# Nanobody design against a DUF86 domain-containing protein

The target is a DUF86 domain-containing protein from Bacillota.

Target sequence: MVKAEVLRKRLEQMNASLNKIKRYKDISLDEFISDDIIQDVVEYNLFIAINMMADIATHIVIDEQLGSVNSMGDAFEILCQKGYISKEEVSLYKNMIGFRNILSHEYVKINKELVYSVAKNNIVDFQKFILFVHENFM

Starting nanobody, numbered sequentially along the chain: QVQLVESGGGLVQPGGSLRLSCAASGFTLSDYIMTWVRQAPGKGPEWIAVIFINGITYRTDSTKGRFTISRDNAKNTLYLQMTSLKPEDTALYYCAKIDTSDSSDFYRGPGTQVTVSS

Predicted complex (target, then binder):
């Protein structure tokens, strides 16, 4: 019960952040690059969505006693080893964690075309993760 | 022990080409997101290109498509192919391993100097 409630709240935060990004689904690259307010909204909400995704995966691994989690990426590797997700999905989720680390790096400015590409093309991957959690652990 | 060692820099004329190498040891290069960064004298670091675990790449517009990141998993080595070099490309070039942990720390090598001059 308490663990299911924790998952539900994080899924709600994920969805709320994804919905904010989707408000800009029709924006052109030129418009995105020229507007630092939109950039900040998209970058922040991608960061939140990825953090919630990783946190959910960690809670699942701990709650199901599947293994030890020492980093965000460990949870996805363990889910794969236990047959919950494919190797292709692990690669995708770890890429998102790496992207999140690029977003937060102080000394290396993120490429805004990369941010635009993720916002434009990869929202469906977060939605697939949300469905996976609902179908298997809720 | 994690190590990254860049090589292949040097003096080159404008319009020339160089291939930079980043030899990785202590970890499997293809398990991590890898990137090239450059730092020109008196400037902050500038992101050049990234290769993701699944092999998809992105690169900065500032190089106008002249630089290409790649890797050779058998040699555990990252590459930056540079063409049509210009004096503004003069910088220290280094590779970095981007972690998949909670930390935003990047592990980088010492870099290799590229100087584009007549």
């Amino acid at each position: 019960m308490v663990k299911a409630e924790v998952l539900r709240k994080r899924l709600e935060q994920m969805n709320a952040s994804l919905n904010k990004i989707k408000r800009y689904k029709d924006i052109s690259l030129d418009e995105f690059i020229s507007d630092d307010i939109i950039q900040d909204v998209v970058e922040y909400n991608l960061f939140i969505a990825i953090n919630m995704m990783a946190d959910i995966a960690t809670h699942i691994v701990i709650d199901e006693q599947l293994g030890s989690v020492n980093s965000m990426g460990d949870a996805f590797e363990i889910l794969c080893q236990k047959g919950y997700i494919s190797k292709e999905e692990v690669s995708l989720y770890k890429n998102m964690i790496g992207f999140r680390n690029i977003l937060s790096h102080e000394y290396v400015k993120i490429n805004k075309e990369l941010v635009y590409s993720v916002a434009k093309n990869n929202i469906v991957d977060f939605q697939k993760f949300i469905l996976f959690v609902h179908e298997n652990f809720m | 022990q994690v190590q990254l060692v860049e090589s292949g820099g040097g003096l080159v004329q404008p319009g020339g080409s160089l291939r930079l190498s980043c030899a990785a040891s202590g970890f499997t290069l293809s398990d991590y997101i890898m990137t090239w960064v450059r730092q020109a004298p008196g400037k902050g670091p500038e992101w050049i290109a990234v290769i993701f675990i699944n092999g998809i790449t992105y690169r900065t517009d500032s190089t106008k498509g002249r630089f290409t990141i790649s890797r050779d998993n058998a040699k555990n080595t990252l590459y930056l192919q540079m063409t049509s070099l210009k004096p503004e490309d003069t910088a220290l070039y280094y590779c970095a391993k981007i972690d998949t942990s909670d930390s935003s720390d990047f592990y980088r090598g010492p870099g290799t100097q590229v100087t584009v001059s007549s």

All structures and binding outcomes here come from computation, not from experiment.

## CDR3 and the CDR2 aromatics

Design 1 makes Y58F in CDR2 and F106L in CDR3, and the pair is predicted to be deleterious. In the starting nanobody, Tyr58 rests on target Leu114 and hydrogen-bonds to Ser117, while Phe106 lies against target Ile102 and His105. The variant cannot be placed reliably, and losing either the hydroxyl or the flat ring could be responsible. The starting nanobody remains the parent, the best design so far.

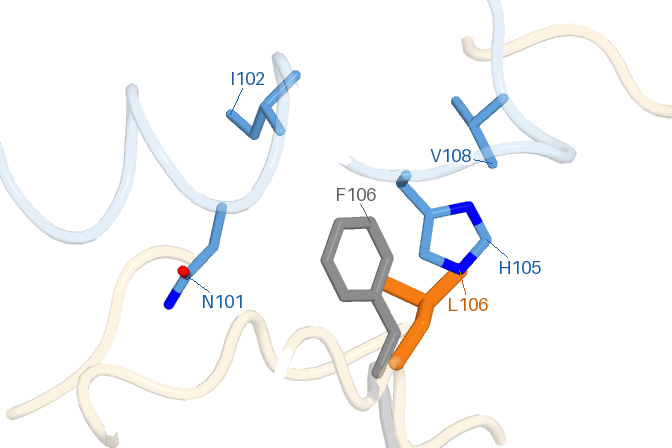
F106L near target Ile102, His105 and Val108, with the old side chain gray, the new one orange and target residues blue. Dashes in these pictures mark polar contacts in a single prediction; the description keeps to bonds found in a majority of the models.

Design 2, with T100R and F106T in CDR3, is computed to be strongly unfavorable. The parent's Thr100 touches target Lys94 and shares a backbone hydrogen bond with Gly73. No dependable binding mode emerges. Arginine may be repelled by the lysine, and threonine may be too small to replace the ring at 106.

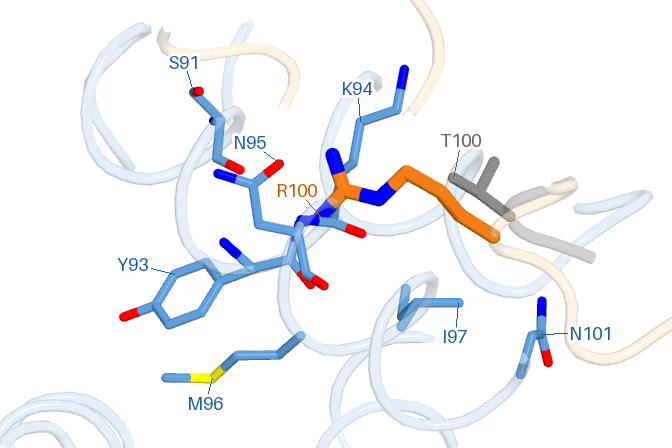
T100R laid onto the parent's pose, near target Lys94, Asn95 and Ile97.

Design 3 carries I98Y alone, which is predicted to be strongly deleterious. Ile98 of CDR3 fits against Gly98 and Ile102 on a target helix. Glycine leaves a shallow hollow in a helix surface, and a long, rigid tyrosine plausibly overfills it, though the variant's position is uncertain.

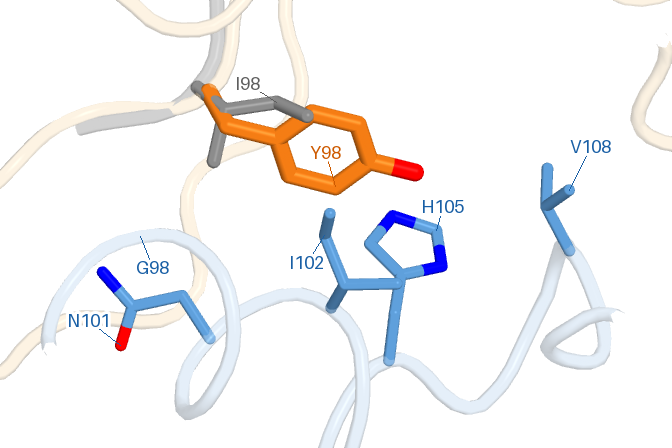
I98Y beside target Gly98, Asn101 and Ile102.

Design 4 combines F52L, S101H and S104K, with a strongly unfavorable computed result. In the parent, Phe52 of CDR2 covers target Asn95 and Leu114. In CDR3, the Ser101 backbone bonds to target Asn101, and Ser104 meets the target's own Ser104. Without a trustworthy structure, the lost ring cannot be separated from possible crowding where the two serines were.

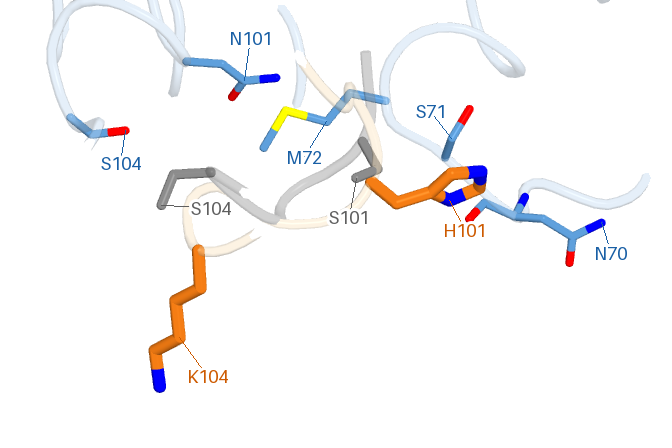
S101H and S104K near target Ser71, Asn101 and Ser104.

In design 5, Y58L, I98V and S104N are together predicted to be deleterious, so the parent is unchanged. Leucine cannot make the tyrosine's hydrogen bond to target Ser117, valine offers less surface to target Gly98 and Ile102, and asparagine adds bulk beside target Ser104. Any of these might matter, as the modelled complex is too uncertain to read.

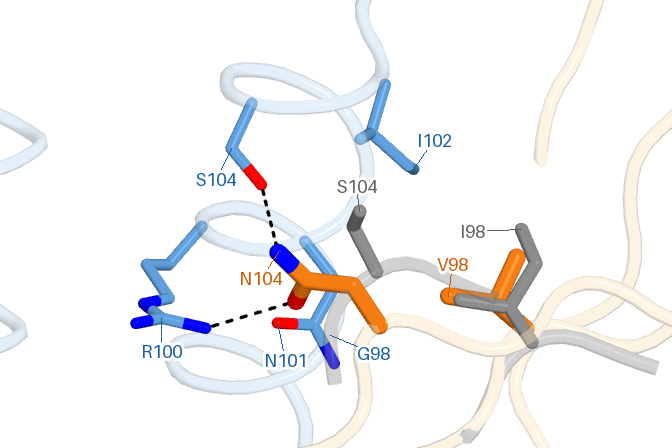
S104N and I98V near target Gly98, Ile102 and Ser104.

## CDR2 and the helical face around target Asn95 and Leu114

Design 6 introduces F52W, N54D and S104P. It is predicted to be beneficial and becomes the parent. Trp52 keeps the contacts with target Asn95 and Leu114 and also reaches Phe99, suggesting that the larger ring fills this partly hydrophobic patch better. Asp54, like the asparagine before it, only grazes the target near Ser91 and Asn95. Pro104 trades the serine's packing for light contact with target Asn101, Ser104 and His105, and may stiffen CDR3.

Elsewhere, binder Tyr58 gains packing and a hydrogen bond with target Glu113, and framework Trp47 exchanges target Asn111 for Ile102. No one change can be credited alone.

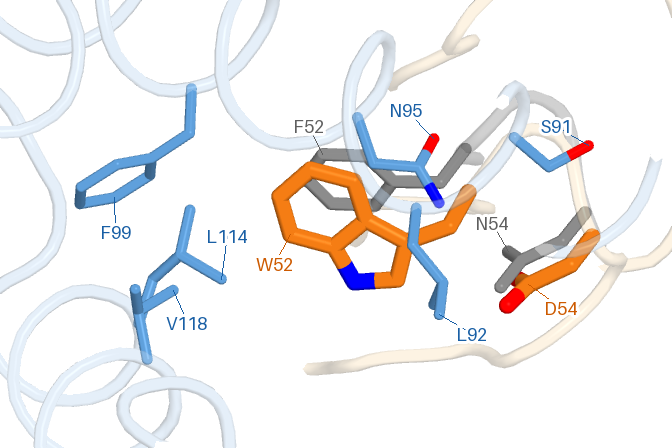
F52W and N54D near target Ser91, Asn95, Phe99 and Leu114.

Design 7 applies W52H, Y58V and S101R to this parent and is computed to be strongly unfavorable. The parent's Tyr58 lies across target Glu113, Leu114 and Ser117, hydrogen-bonding to the first two. Valine probably cannot span that surface, histidine is smaller and more polar than Trp52, and arginine adds bulk near target Asn101. These remain inferences, since the variant has no well-defined placement.

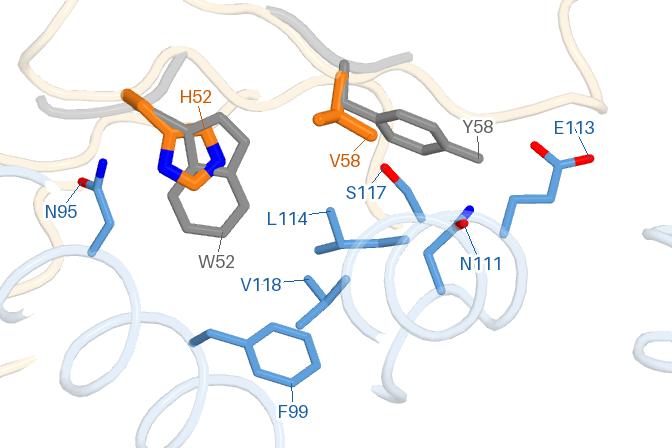
Y58V and W52H laid onto the parent's pose, near target Asn95, Phe99, Glu113 and Leu114.

Design 8 makes the single change D54Y, predicted to be strongly deleterious. Asp54 only brushes target Ser91, Leu92 and Asn95. A large ring might not fit at this edge, but there is no reliable structure to show it.

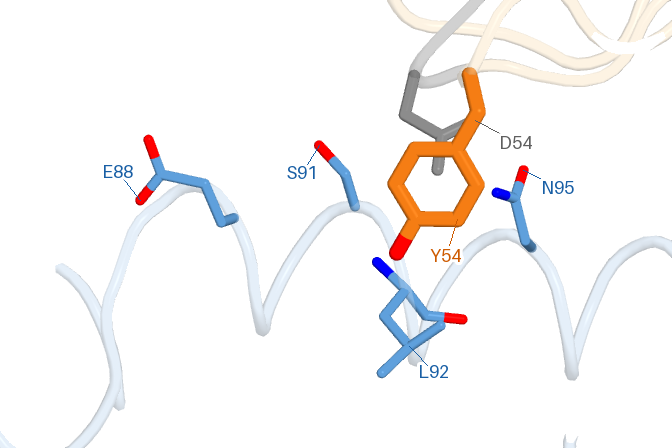
D54Y near target Glu88, Ser91, Leu92 and Asn95.

Design 9 tries D54S, and this too is computed to be strongly unfavorable, again with no settled binding mode. Serine is small, so bulk cannot account for both results at this position. Aspartate's charge or its influence on loop shape may matter; its sparse contacts do not explain the preference.

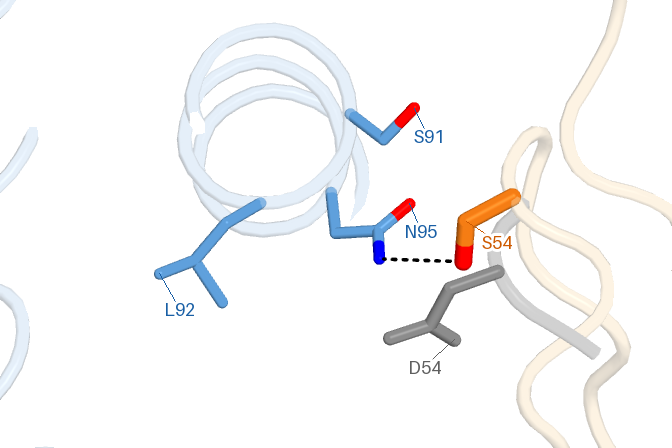
D54S near target Ser91, Leu92 and Asn95.

Design 10 pairs Y58F with D99Y and is computed to be favorable, so both pass into the new parent. Phe58 gives up the tyrosine's hydrogen bonds but still covers target Glu113, Leu114 and Ser117, suggesting that the hydroxyl is dispensable here. Tyr99 removes a negative charge from CDR3 while keeping its backbone bond to target Asn101, and binder Ser103 adds another. Y58F also appeared in design 1, with a different partner change and parent, so its own effect is unresolved.

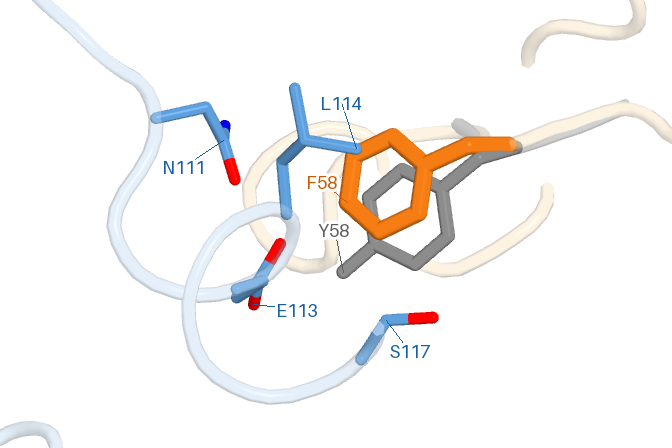
Y58F beside target Glu113, Leu114 and Ser117.

For design 11, W52V with D102E, the prediction is strongly deleterious. Valine is probably too short to reach target Phe99 as Trp52 does. Binder Asp102 bonds to target Arg100 through its backbone, which glutamate could in principle preserve. The complex is poorly defined, and neither change is isolated.

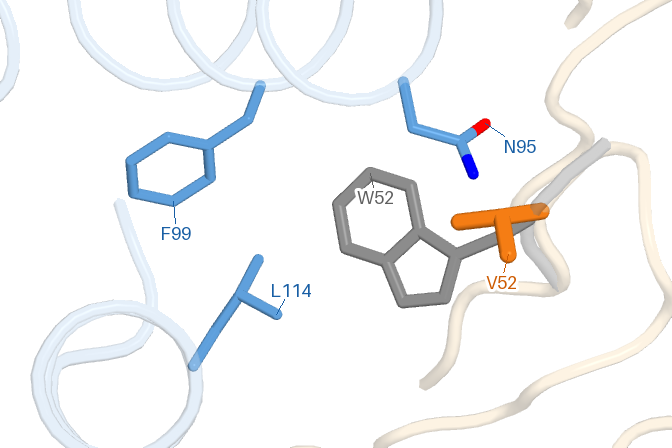
W52V laid onto the parent's pose, near target Asn95, Phe99 and Leu114.

Design 12 carries W52Y and P104E and is computed to be strongly unfavorable. Tyrosine offers less ring surface than tryptophan, and glutamate puts a flexible, charged chain where the parent's Pro104 rests on target Asn101. Either could explain why no convincing complex forms in the model.

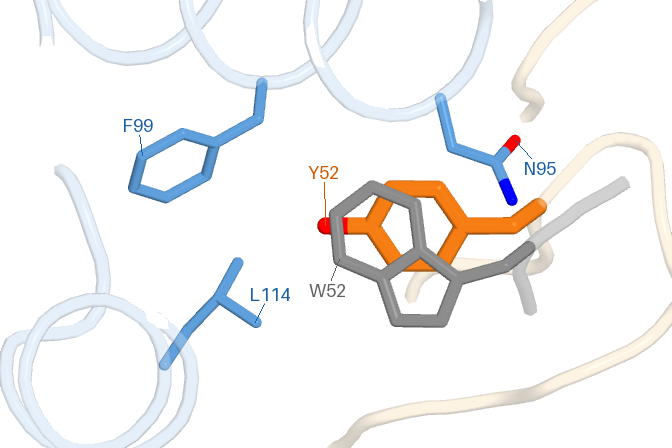
W52Y near target Asn95, Phe99 and Leu114.

## The loops beside target Lys94 and Arg100

Design 13 makes I53V, D102I and F106Q, a set predicted to be strongly deleterious. In the parent, the backbones of Ile53 and Asp102 bond to target Asn95 and Arg100 respectively, and Phe106 sits on target His105 and Val108. Polar glutamine may replace that ring poorly, and a branched isoleucine may distort CDR3, but the new contacts cannot be assigned.

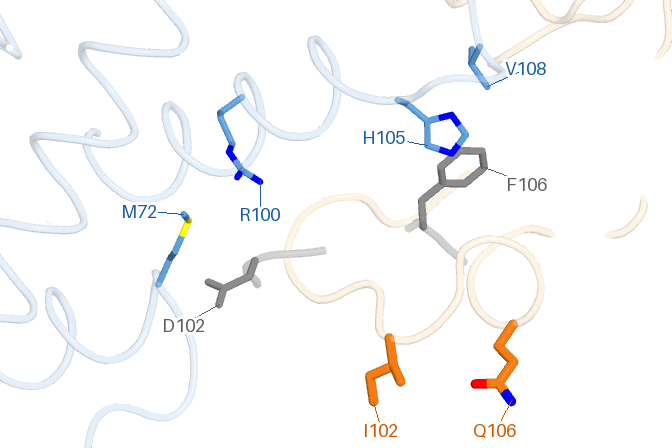
D102I and F106Q laid onto the parent's pose, near target Met72, Arg100, His105 and Val108.

Design 14 makes only I53L, which is predicted to be beneficial and is carried forward. Leu53 retains the backbone bond to target Asn95 and now nestles against Ser91, Lys94 and Asn95, although binder Trp52 loses contact with target Leu114. Leucine and isoleucine are the same size, so the gain probably comes from shape: branching farther from the backbone seems to suit this helix surface.

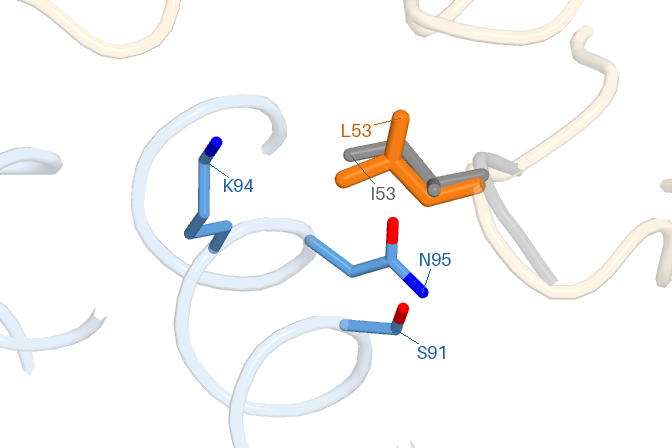
I53L beside target Ser91, Lys94 and Asn95.

Design 15 combines T35S, S101V and D102E and is computed to be strongly unfavorable. In CDR1, Ser35 loses the threonine's faint contact with target Ile102. Val101 keeps the backbone bond to target Asn101 and adds contact with Ser71. Glu102 lies against target Met72 and forms a salt bridge with Arg100, replacing the aspartate's hydrogen bonds to those residues.

Binder Trp52 and Phe58 gain contact with target Leu114 and Asn111, while binder Asp61, Thr100 and Pro104 lose their packing against target Glu113, Ile97 and Asn101. These shifts do not clearly explain so large a drop, but they show that a new salt bridge need not improve a design.

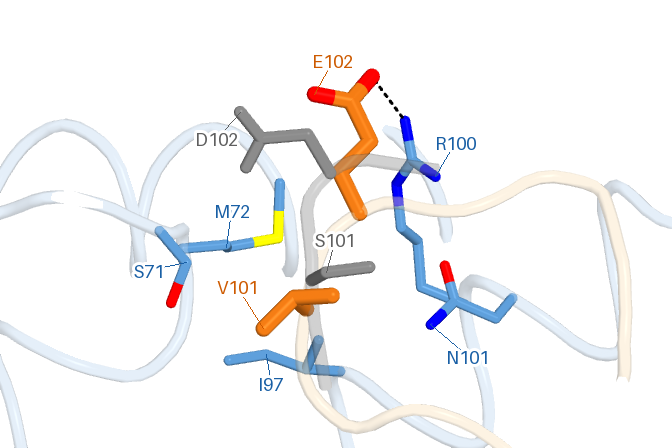
S101V and D102E near target Ser71, Met72, Arg100 and Asn101.

## The whole interface

The best design overall is design 14: QVQLVESGGGLVQPGGSLRLSCAASGFTLSDYIMTWVRQAPGKGPEWIAVIWLDGITFRTDSTKGRFTISRDNAKNTLYLQMTSLKPEDTALYYCAKIYTSDSPDFYRGPGTQVTVSS

It carries F52W, I53L, N54D, Y58F, D99Y and S104P. It is computed to be far more favorable than the starting nanobody, with moderate confidence in the modelled interface.

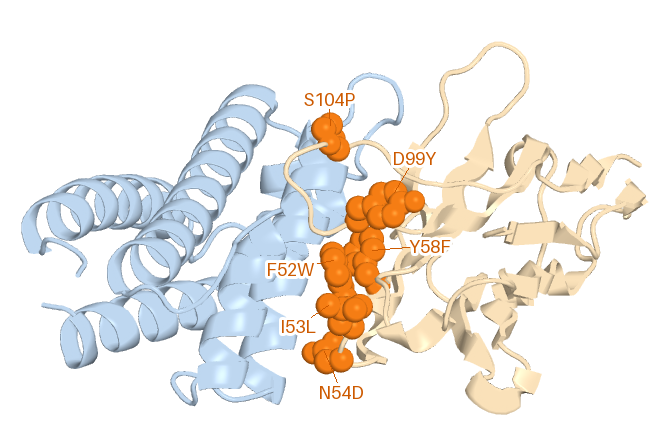
The final complex, with the target pale blue, the binder pale orange and side chains that differ from the start as orange spheres.

In CDR2, the predictions favor broad, well-fitted side chains: tryptophan at 52 against target Asn95 and Phe99, leucine at 53 against target Ser91 and Lys94, and an aromatic ring at 58 over target Glu113, Leu114 and Ser117. They also prefer aspartate at 54 to tyrosine or serine, despite its slight contact.

In CDR3, they favor a loop whose backbone bonds to target Asn101 from positions 99, 101 and 103. The best design supports it with Ile98 over target Gly98, small residues at 100 and 101, aspartate at 102, proline at 104, and Phe106 on target His105 and Val108. Framework Pro45 and Trp47 also meet target Val108, but are never varied.

The clearest changes to avoid are those tested alone: I98Y, D54Y and D54S. Smaller residues at 52, nonaromatic ones at 58 or 106, and larger ones at 100 to 102 also appear only in designs predicted to be deleterious, though always alongside other changes.